A minibinder for ATP synthase F1 subunit epsilon

The starting design is an 82-residue minibinder that lays two helices and their connecting loop against its target, ATP synthase F1 subunit epsilon from Buchnera aphidicola. All structures here are computed, so every effect on binding is a prediction rather than a measurement.

Target sequence: MKKKIQNIKLNVVSPESTFFSQYVKKIIVSGIEGNLGIYPGHRQLLTFIKPGILYIFMLEKKIEYIYIYSGILEVQPSFINILADNAIISNKINLNTTLKKKYRLENELKKNIISMEEKLKIKKSLSRQLCKIKILEMLKSKIYTKKIF

Starting design: GPRPGETPEERRERLRKLRDAVLEQMAKRGARHEAYVKRRKERIAAGIEDDDEDALSAEELEQYKALVAQVLASIEKYALSL

Modelled complex:
């Protein structure tokens, strides 16, 4: 309609979760060959995402952060689709809750009477909690580095 | 984008391989999603509460299906443009 400023629809999903689905100003995402800045009207692009932080520049002068372990990036001029294998919204990680769940899952693994199938499910859930903790550590390190450099 | 020393034929082959790899990963995610939906229905029917803070809502489940269909259509159009 208008040829001026435009927004682009960003969807960030996995088979088990929807992490984000809104119009945004732009994003910065970790592609295989480095960080990619994606703006409205960006040319068609299909690639894989390597581990890193997705920076989402919101319409209301706010930045959201989503950690993506791996996934598929599909870019069109009017939309961006990220099909993540696993992703965690950094702003919503509660350290206390995460630690409590980690300790509970570790204790469940110590029980002698669990099936191999249940053991694998517990290990997956535990890995997710450990990743949340690592993300918080990464964000603290990145903030510290930014202040020094 | 073009790579140094890459012929047009080499570029088409690289992009075709990329498309095929993406389609394979899309199929795996689809199977994973269907397994998740089935498991969740079984848990709800059994009255088991889900304390996973990342669990999908009913609306999010339908949105995922629509999104996958959109991506698949885009990938097929991408292949025709090569």
């Amino acid at each position: 309609m208008k040829k001026k400023i435009q927004n682009i629809k960003l969807n960030v999903v996995s088979p088990e979760s929807t992490f984000f689905s809104q119009y945004v100003k732009k994003i910065i995402v970790s592609g295989i060959e480095g960080n990619l800045g994606i703006y409205p009207g960006h040319r068609q692009l299909l690639t894989f995402i390597k581990p890193g932080i997705l920076y989402i520049f919101m319409l209301e002068k706010k930045i959201e952060y989503i950690y993506i372990y791996s996934g598929i990036l599909e870019v069109q001029p009017s939309f961006i689709n990220i099909l993540a294998d696993n992703a965690i919204i950094s702003n919503k990680i509660n350290l206390n809750t995460t630690l409590k769940k980690k300790y509970r899952l570790e204790n469940e693994l110590k029980k002698n009477i669990i099936s191999m199938e249940e053991k694998l499910k517990i290990k997956k859930s535990l890995s997710r909690q450990l990743c949340k903790i690592k993300i918080l550590e990464m964000l603290k390190s990145k903030i510290y580095t930014k202040k020094i450099f | 984008g073009p790579r140094p020393g890459e012929t047009p034929e080499e570029r088409r082959e690289r992009l075709r391989k990329l498309r095929d790899a993406v389609l394979e990963q899309m199929a795996k995610r689809g199977a994973r999603h269907e397994a998740y939906v089935k498991r969740r229905k079984e848990r709800i029917a059994a009255g088991i509460e889900d304390d996973d803070e990342d669990a999908l809502s009913a609306e999010e489940l339908e949105q995922y299906k629509a999104l996958v269909a959109q991506v698949l259509a885009s990938i097929e159009k991408y292949a025709l443009s090569l």

The binder's first helix runs from the target's hydrophobic Leu46, Phe48 and Ile72 to its Pro15 loop. The second covers strands bearing target Val13, Glu74 and Leu83, while the acidic connecting loop meets target Arg104, Arg128 and Lys132. Each candidate makes one replacement in the baseline, the best design so far.

The first candidate, E60Q, removes the charge from a second-helix glutamate resting on target Thr18. It appears detrimental to predicted binding. The glutamine only grazes target Phe19, and the binder shifts, with its Val22 and Gln25 leaving target Phe48. That rearrangement may be the cost.

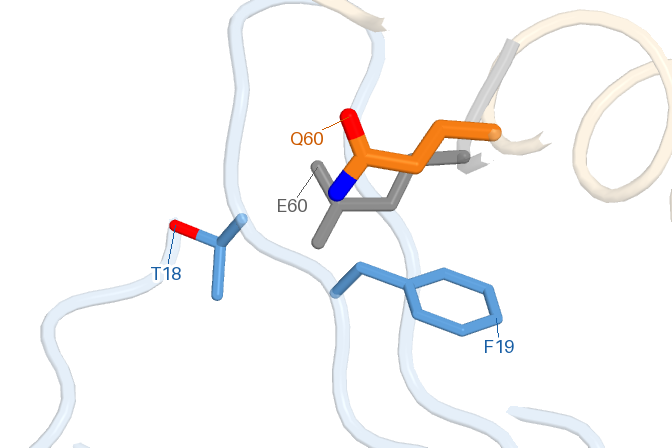
E60Q beside target Thr18 and Phe19, with the old side chain gray, the new one orange and target residues blue. The close-ups each come from a single predicted structure, whose polar contacts are dashed; the text counts only contacts that most of the models share.

S74A removes a second-helix hydroxyl that hydrogen-bonds to target Glu74. The variant is expected to keep the baseline's affinity. Alanine just brushes target Glu74 and Gln76, suggesting that the hydrogen bond adds little. Neutral replacements, like harmful ones, are not carried forward.

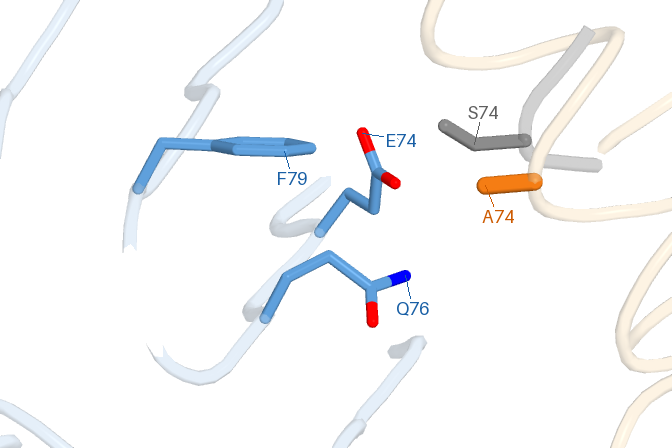
S74A with target Glu74, Gln76 and Phe79.

E60F puts an aromatic ring in place of the glutamate on target Thr18. As I read the prediction, this is a loss for binding. Phenylalanine finds no lasting partner, and the binder again shifts, taking its Val22 and Gln25 off target Phe48. Since both uncharged replacements fare poorly, the carboxylate may help hold the binder in position.

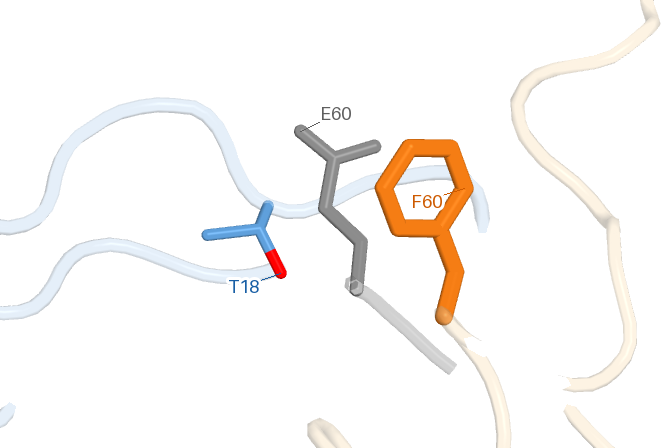
E60F with target Thr18.

R39Q replaces a first-helix arginine that has no stable contact with the target. The variant's predicted affinity is maintained. Glutamine is equally unengaged, which probably explains the tolerance, although some contacts change elsewhere.

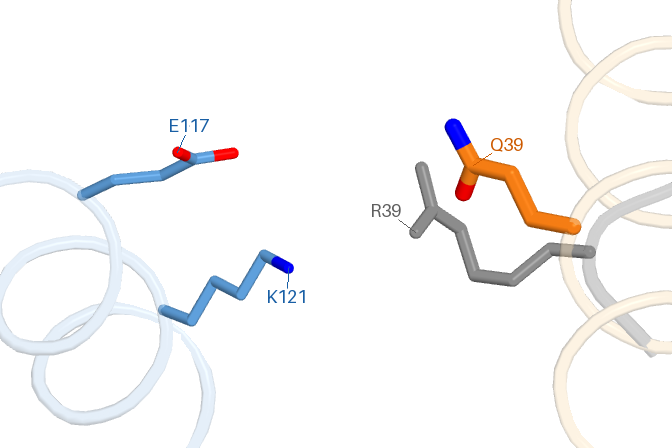
R39Q with target Glu117 and Lys121.

A55H enlarges a connecting-loop alanine that lightly touches target Glu16. In comparison to the baseline, this binder shows a loss of computed affinity. Histidine makes no consistent contact, and binder Val22 and Gln25 lose target Phe48. The loop may accommodate the ring poorly, though local contacts do not establish a cause.

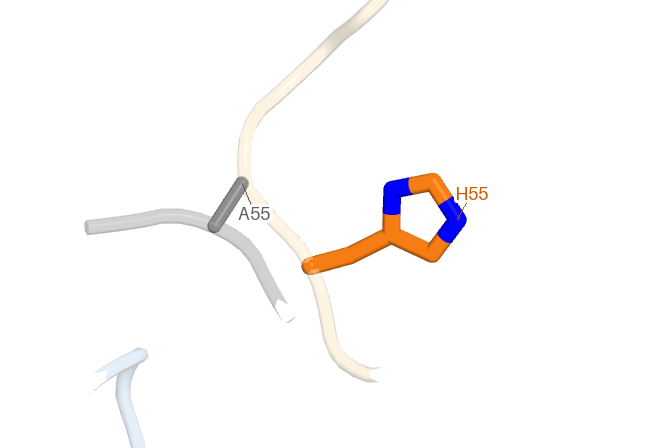
A55H, with no target residue near enough to draw.

H33L replaces a first-helix histidine that lies against target Pro15 and hydrogen-bonds to its backbone. For modelled binding, it is strongly detrimental. Leucine still touches the proline but cannot make the bond. Binder Arg29 and Arg32 also lose their packing against that proline, and Arg32 loses its salt bridge to target Glu16. The damage plausibly comes from loosening this whole cluster.

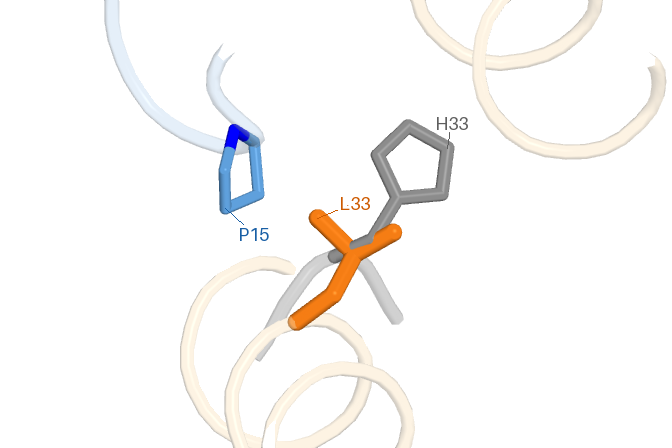
H33L with target Pro15.

R3T replaces an arginine near the binder's N-terminus that forms a salt bridge with target Glu33. It appears inconsequential for predicted binding. Threonine has no regular partner, so the bridge seems dispensable, as exposed charge pairs on flexible ends often are.

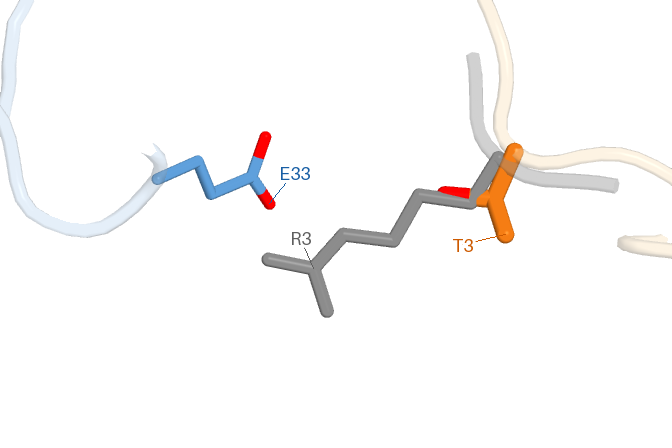
R3T with target Glu33.

Y64A cuts back a second-helix tyrosine that lies across target Val13, Ser14 and Pro15. The variant is predicted to gain a great deal of affinity and becomes the baseline. Alanine itself only skims target Thr18. However, binder Val68 and Val71 now reach target Val13, and binder Arg29 reaches target Leu83, while binder Leu56 loosens from target Glu16, Ser17 and Thr18. The ring may have propped the helix away from the strands: a residue can make contacts of its own while preventing better ones.

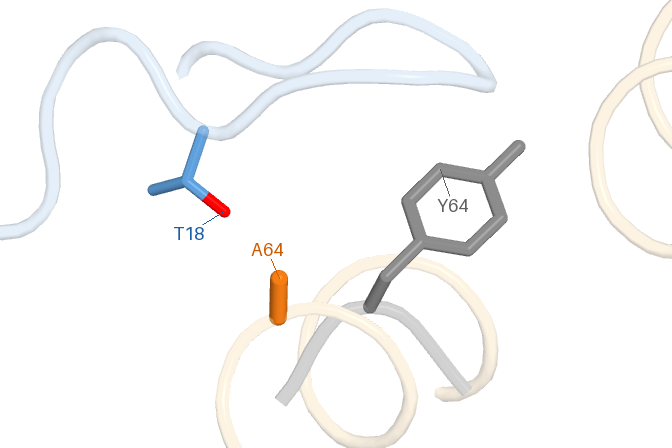
Y64A with target Thr18, the old binder overlaid on the new pose.

G1A adds a methyl group to the binder's first residue, which grazes target Arg43. The way I see it, this is a non-event for predicted binding. Alanine settles on nothing, as might be expected at a mobile chain end.

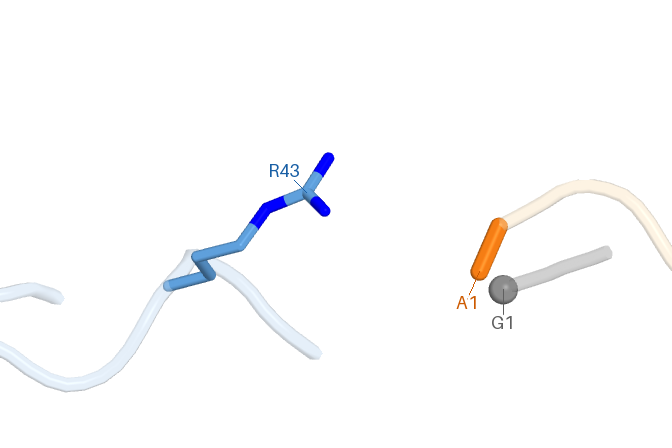
G1A with target Arg43.

I75R introduces a charge where a second-helix isoleucine now nestles against target Ile72, Glu74 and Leu83. The variant's computed affinity decreases. Arginine forms no stable contact, even with the nearby glutamate. The binder moves, its Val71 leaving target Val13 and its Leu72 leaving target Leu83. This largely hydrophobic patch probably cannot house a long, charged side chain.

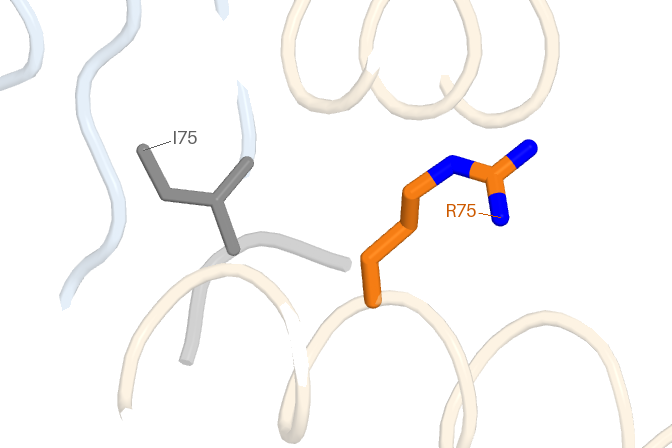
I75R, the old binder overlaid on the new pose, with no target residue near enough to draw.

L67I moves the branch point of a second-helix side chain touching target Asn11, Val13 and Thr18. Compared with the baseline, this binder shows no change in predicted affinity. Isoleucine keeps target Asn11 and Val13 and trades Thr18 for Phe19 and Asn81. Elsewhere, binder Gln25 and Arg29 gain hydrogen bonds while binder Arg32 loses its salt bridges, so the changes may cancel.

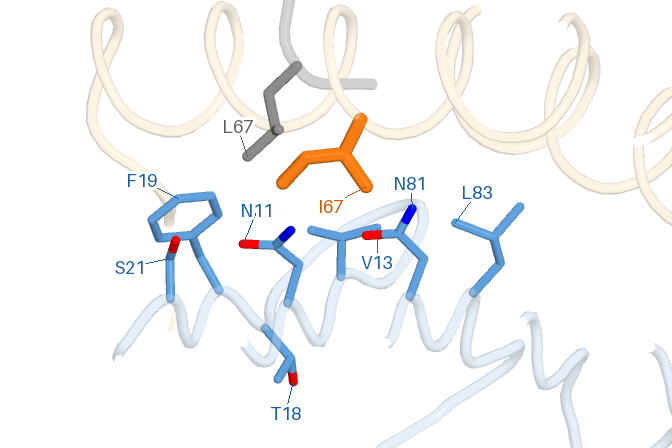
L67I with target Asn11, Val13, Thr18, Phe19 and Asn81 among the surrounding residues.

M26Y replaces a first-helix methionine lying against target Ile72 and Leu83. For modelled binding, it is neutral. Tyrosine makes only glancing contact with target Ile72, suggesting that close packing here matters little in this baseline.

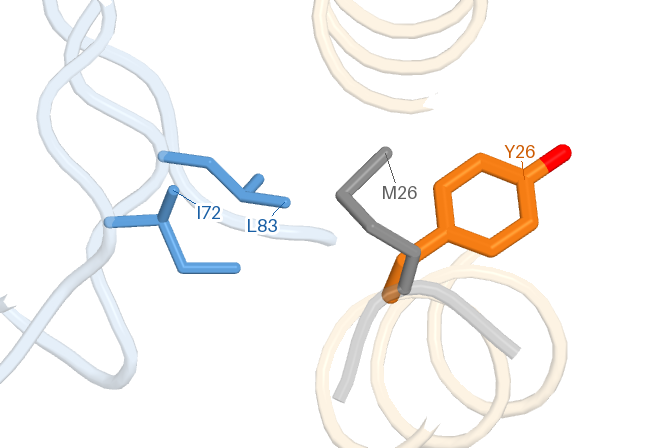
M26Y with target Ile72 and Leu83.

H33V puts a small branched residue in place of the histidine that still touches target Pro15 and hydrogen-bonds to its backbone. It appears inconsequential for predicted binding. Valine gives up the bond but fits against target Ser14, Pro15 and Phe19, and binder Arg29 gains a hydrogen bond to target Ser70. The histidine's bond therefore seems replaceable. Valine may fit better than leucine did, but this baseline also carries Y64A, so shape and background cannot be separated.

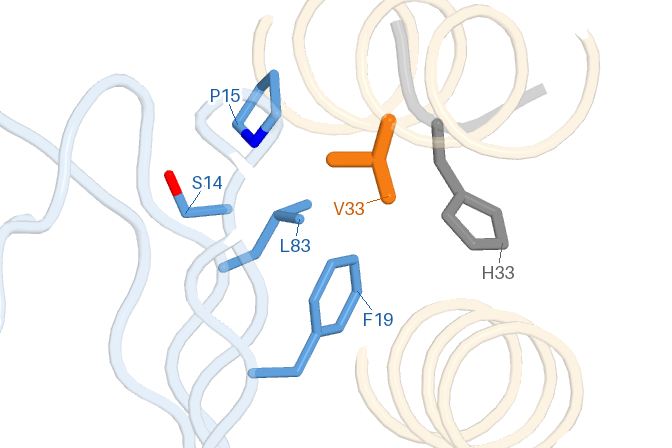
H33V with target Ser14, Pro15, Phe19 and Leu83, the old binder overlaid on the new pose.

Y78W enlarges a second-helix ring that covers target Gln44, Leu45, Leu46 and Glu74. The variant is expected to keep the baseline's affinity. Tryptophan retains all these partners except Leu45, so either aromatic seems to serve.

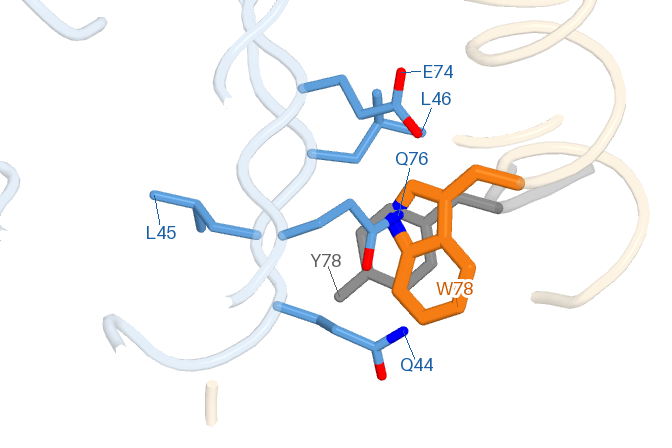
Y78W with target Gln44, Leu45, Leu46, Glu74 and Gln76.

L56H replaces a connecting-loop leucine that now only brushes target Glu16. I read it as a non-event for computed binding. Histidine has no persistent contact, and there was probably little left to lose here after Y64A.

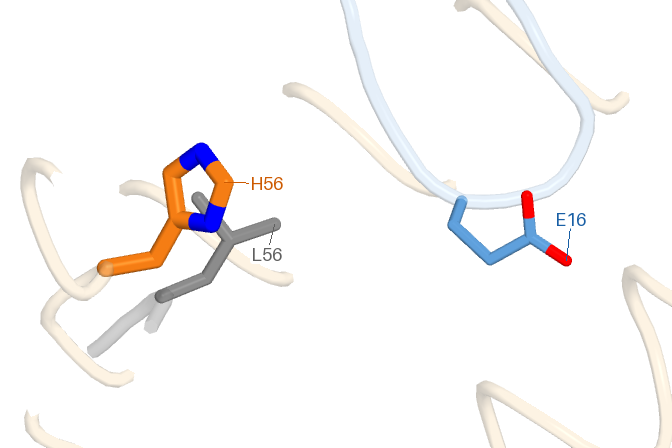
L56H with target Glu16.

E53D shortens a connecting-loop glutamate that has no steady partner in this baseline. The variant's predicted affinity increases, and it becomes the baseline. Aspartate forms a salt bridge with target Lys132, as glutamate did in the starting design, while binder Met26 loses contact with target Ile72. The shorter, less flexible side chain may place the same charge more reliably.

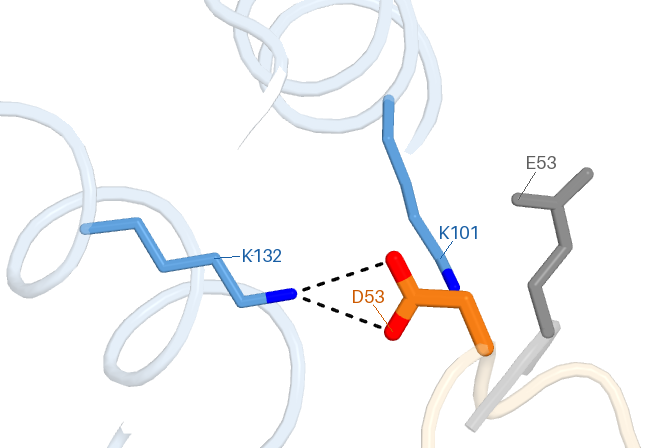
E53D with target Lys101 and Lys132, the old binder overlaid on the new pose.

The best design overall carries Y64A and E53D. It is predicted to bind far better than the starting design, and its interface is modelled with confidence.

Final design: GPRPGETPEERRERLRKLRDAVLEQMAKRGARHEAYVKRRKERIAAGIEDDDDDALSAEELEQAKALVAQVLASIEKYALSL

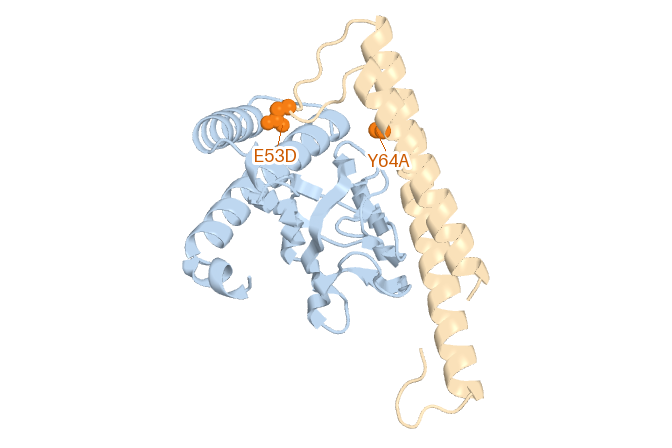
The final complex, with the target pale blue, the binder pale orange and side chains that differ from the start as orange spheres.

The predictions favor a binder that brings hydrophobic side chains close to the target's strands. A small residue at binder position 64 seems to permit this, with binder Leu67, Val68 and Val71 on target Val13, and binder Leu72 and Ile75 on target Leu83. Isoleucine also serves at binder position 67, and either tyrosine or tryptophan at 78 covers target Leu46. Binder Leu18, Ala21, Val22 and Gln25 surround target Phe48, although no replacement tests them directly.

Around target Pro15, Glu16 and Asp85, the favored design uses binder Arg29, Arg32, His33 and Tyr36, with valine tolerated at 33 alongside Ala64. Its connecting loop stays acidic, pairing binder Asp51, Asp53 and Asp54 with target Arg104, Lys132 and Arg128, respectively. On the binder, the predictions disfavor a bulky tyrosine at 64 and arginine at 75 and, at least in the starting background, leucine at 33, histidine at 55, and glutamine or phenylalanine in place of Glu60.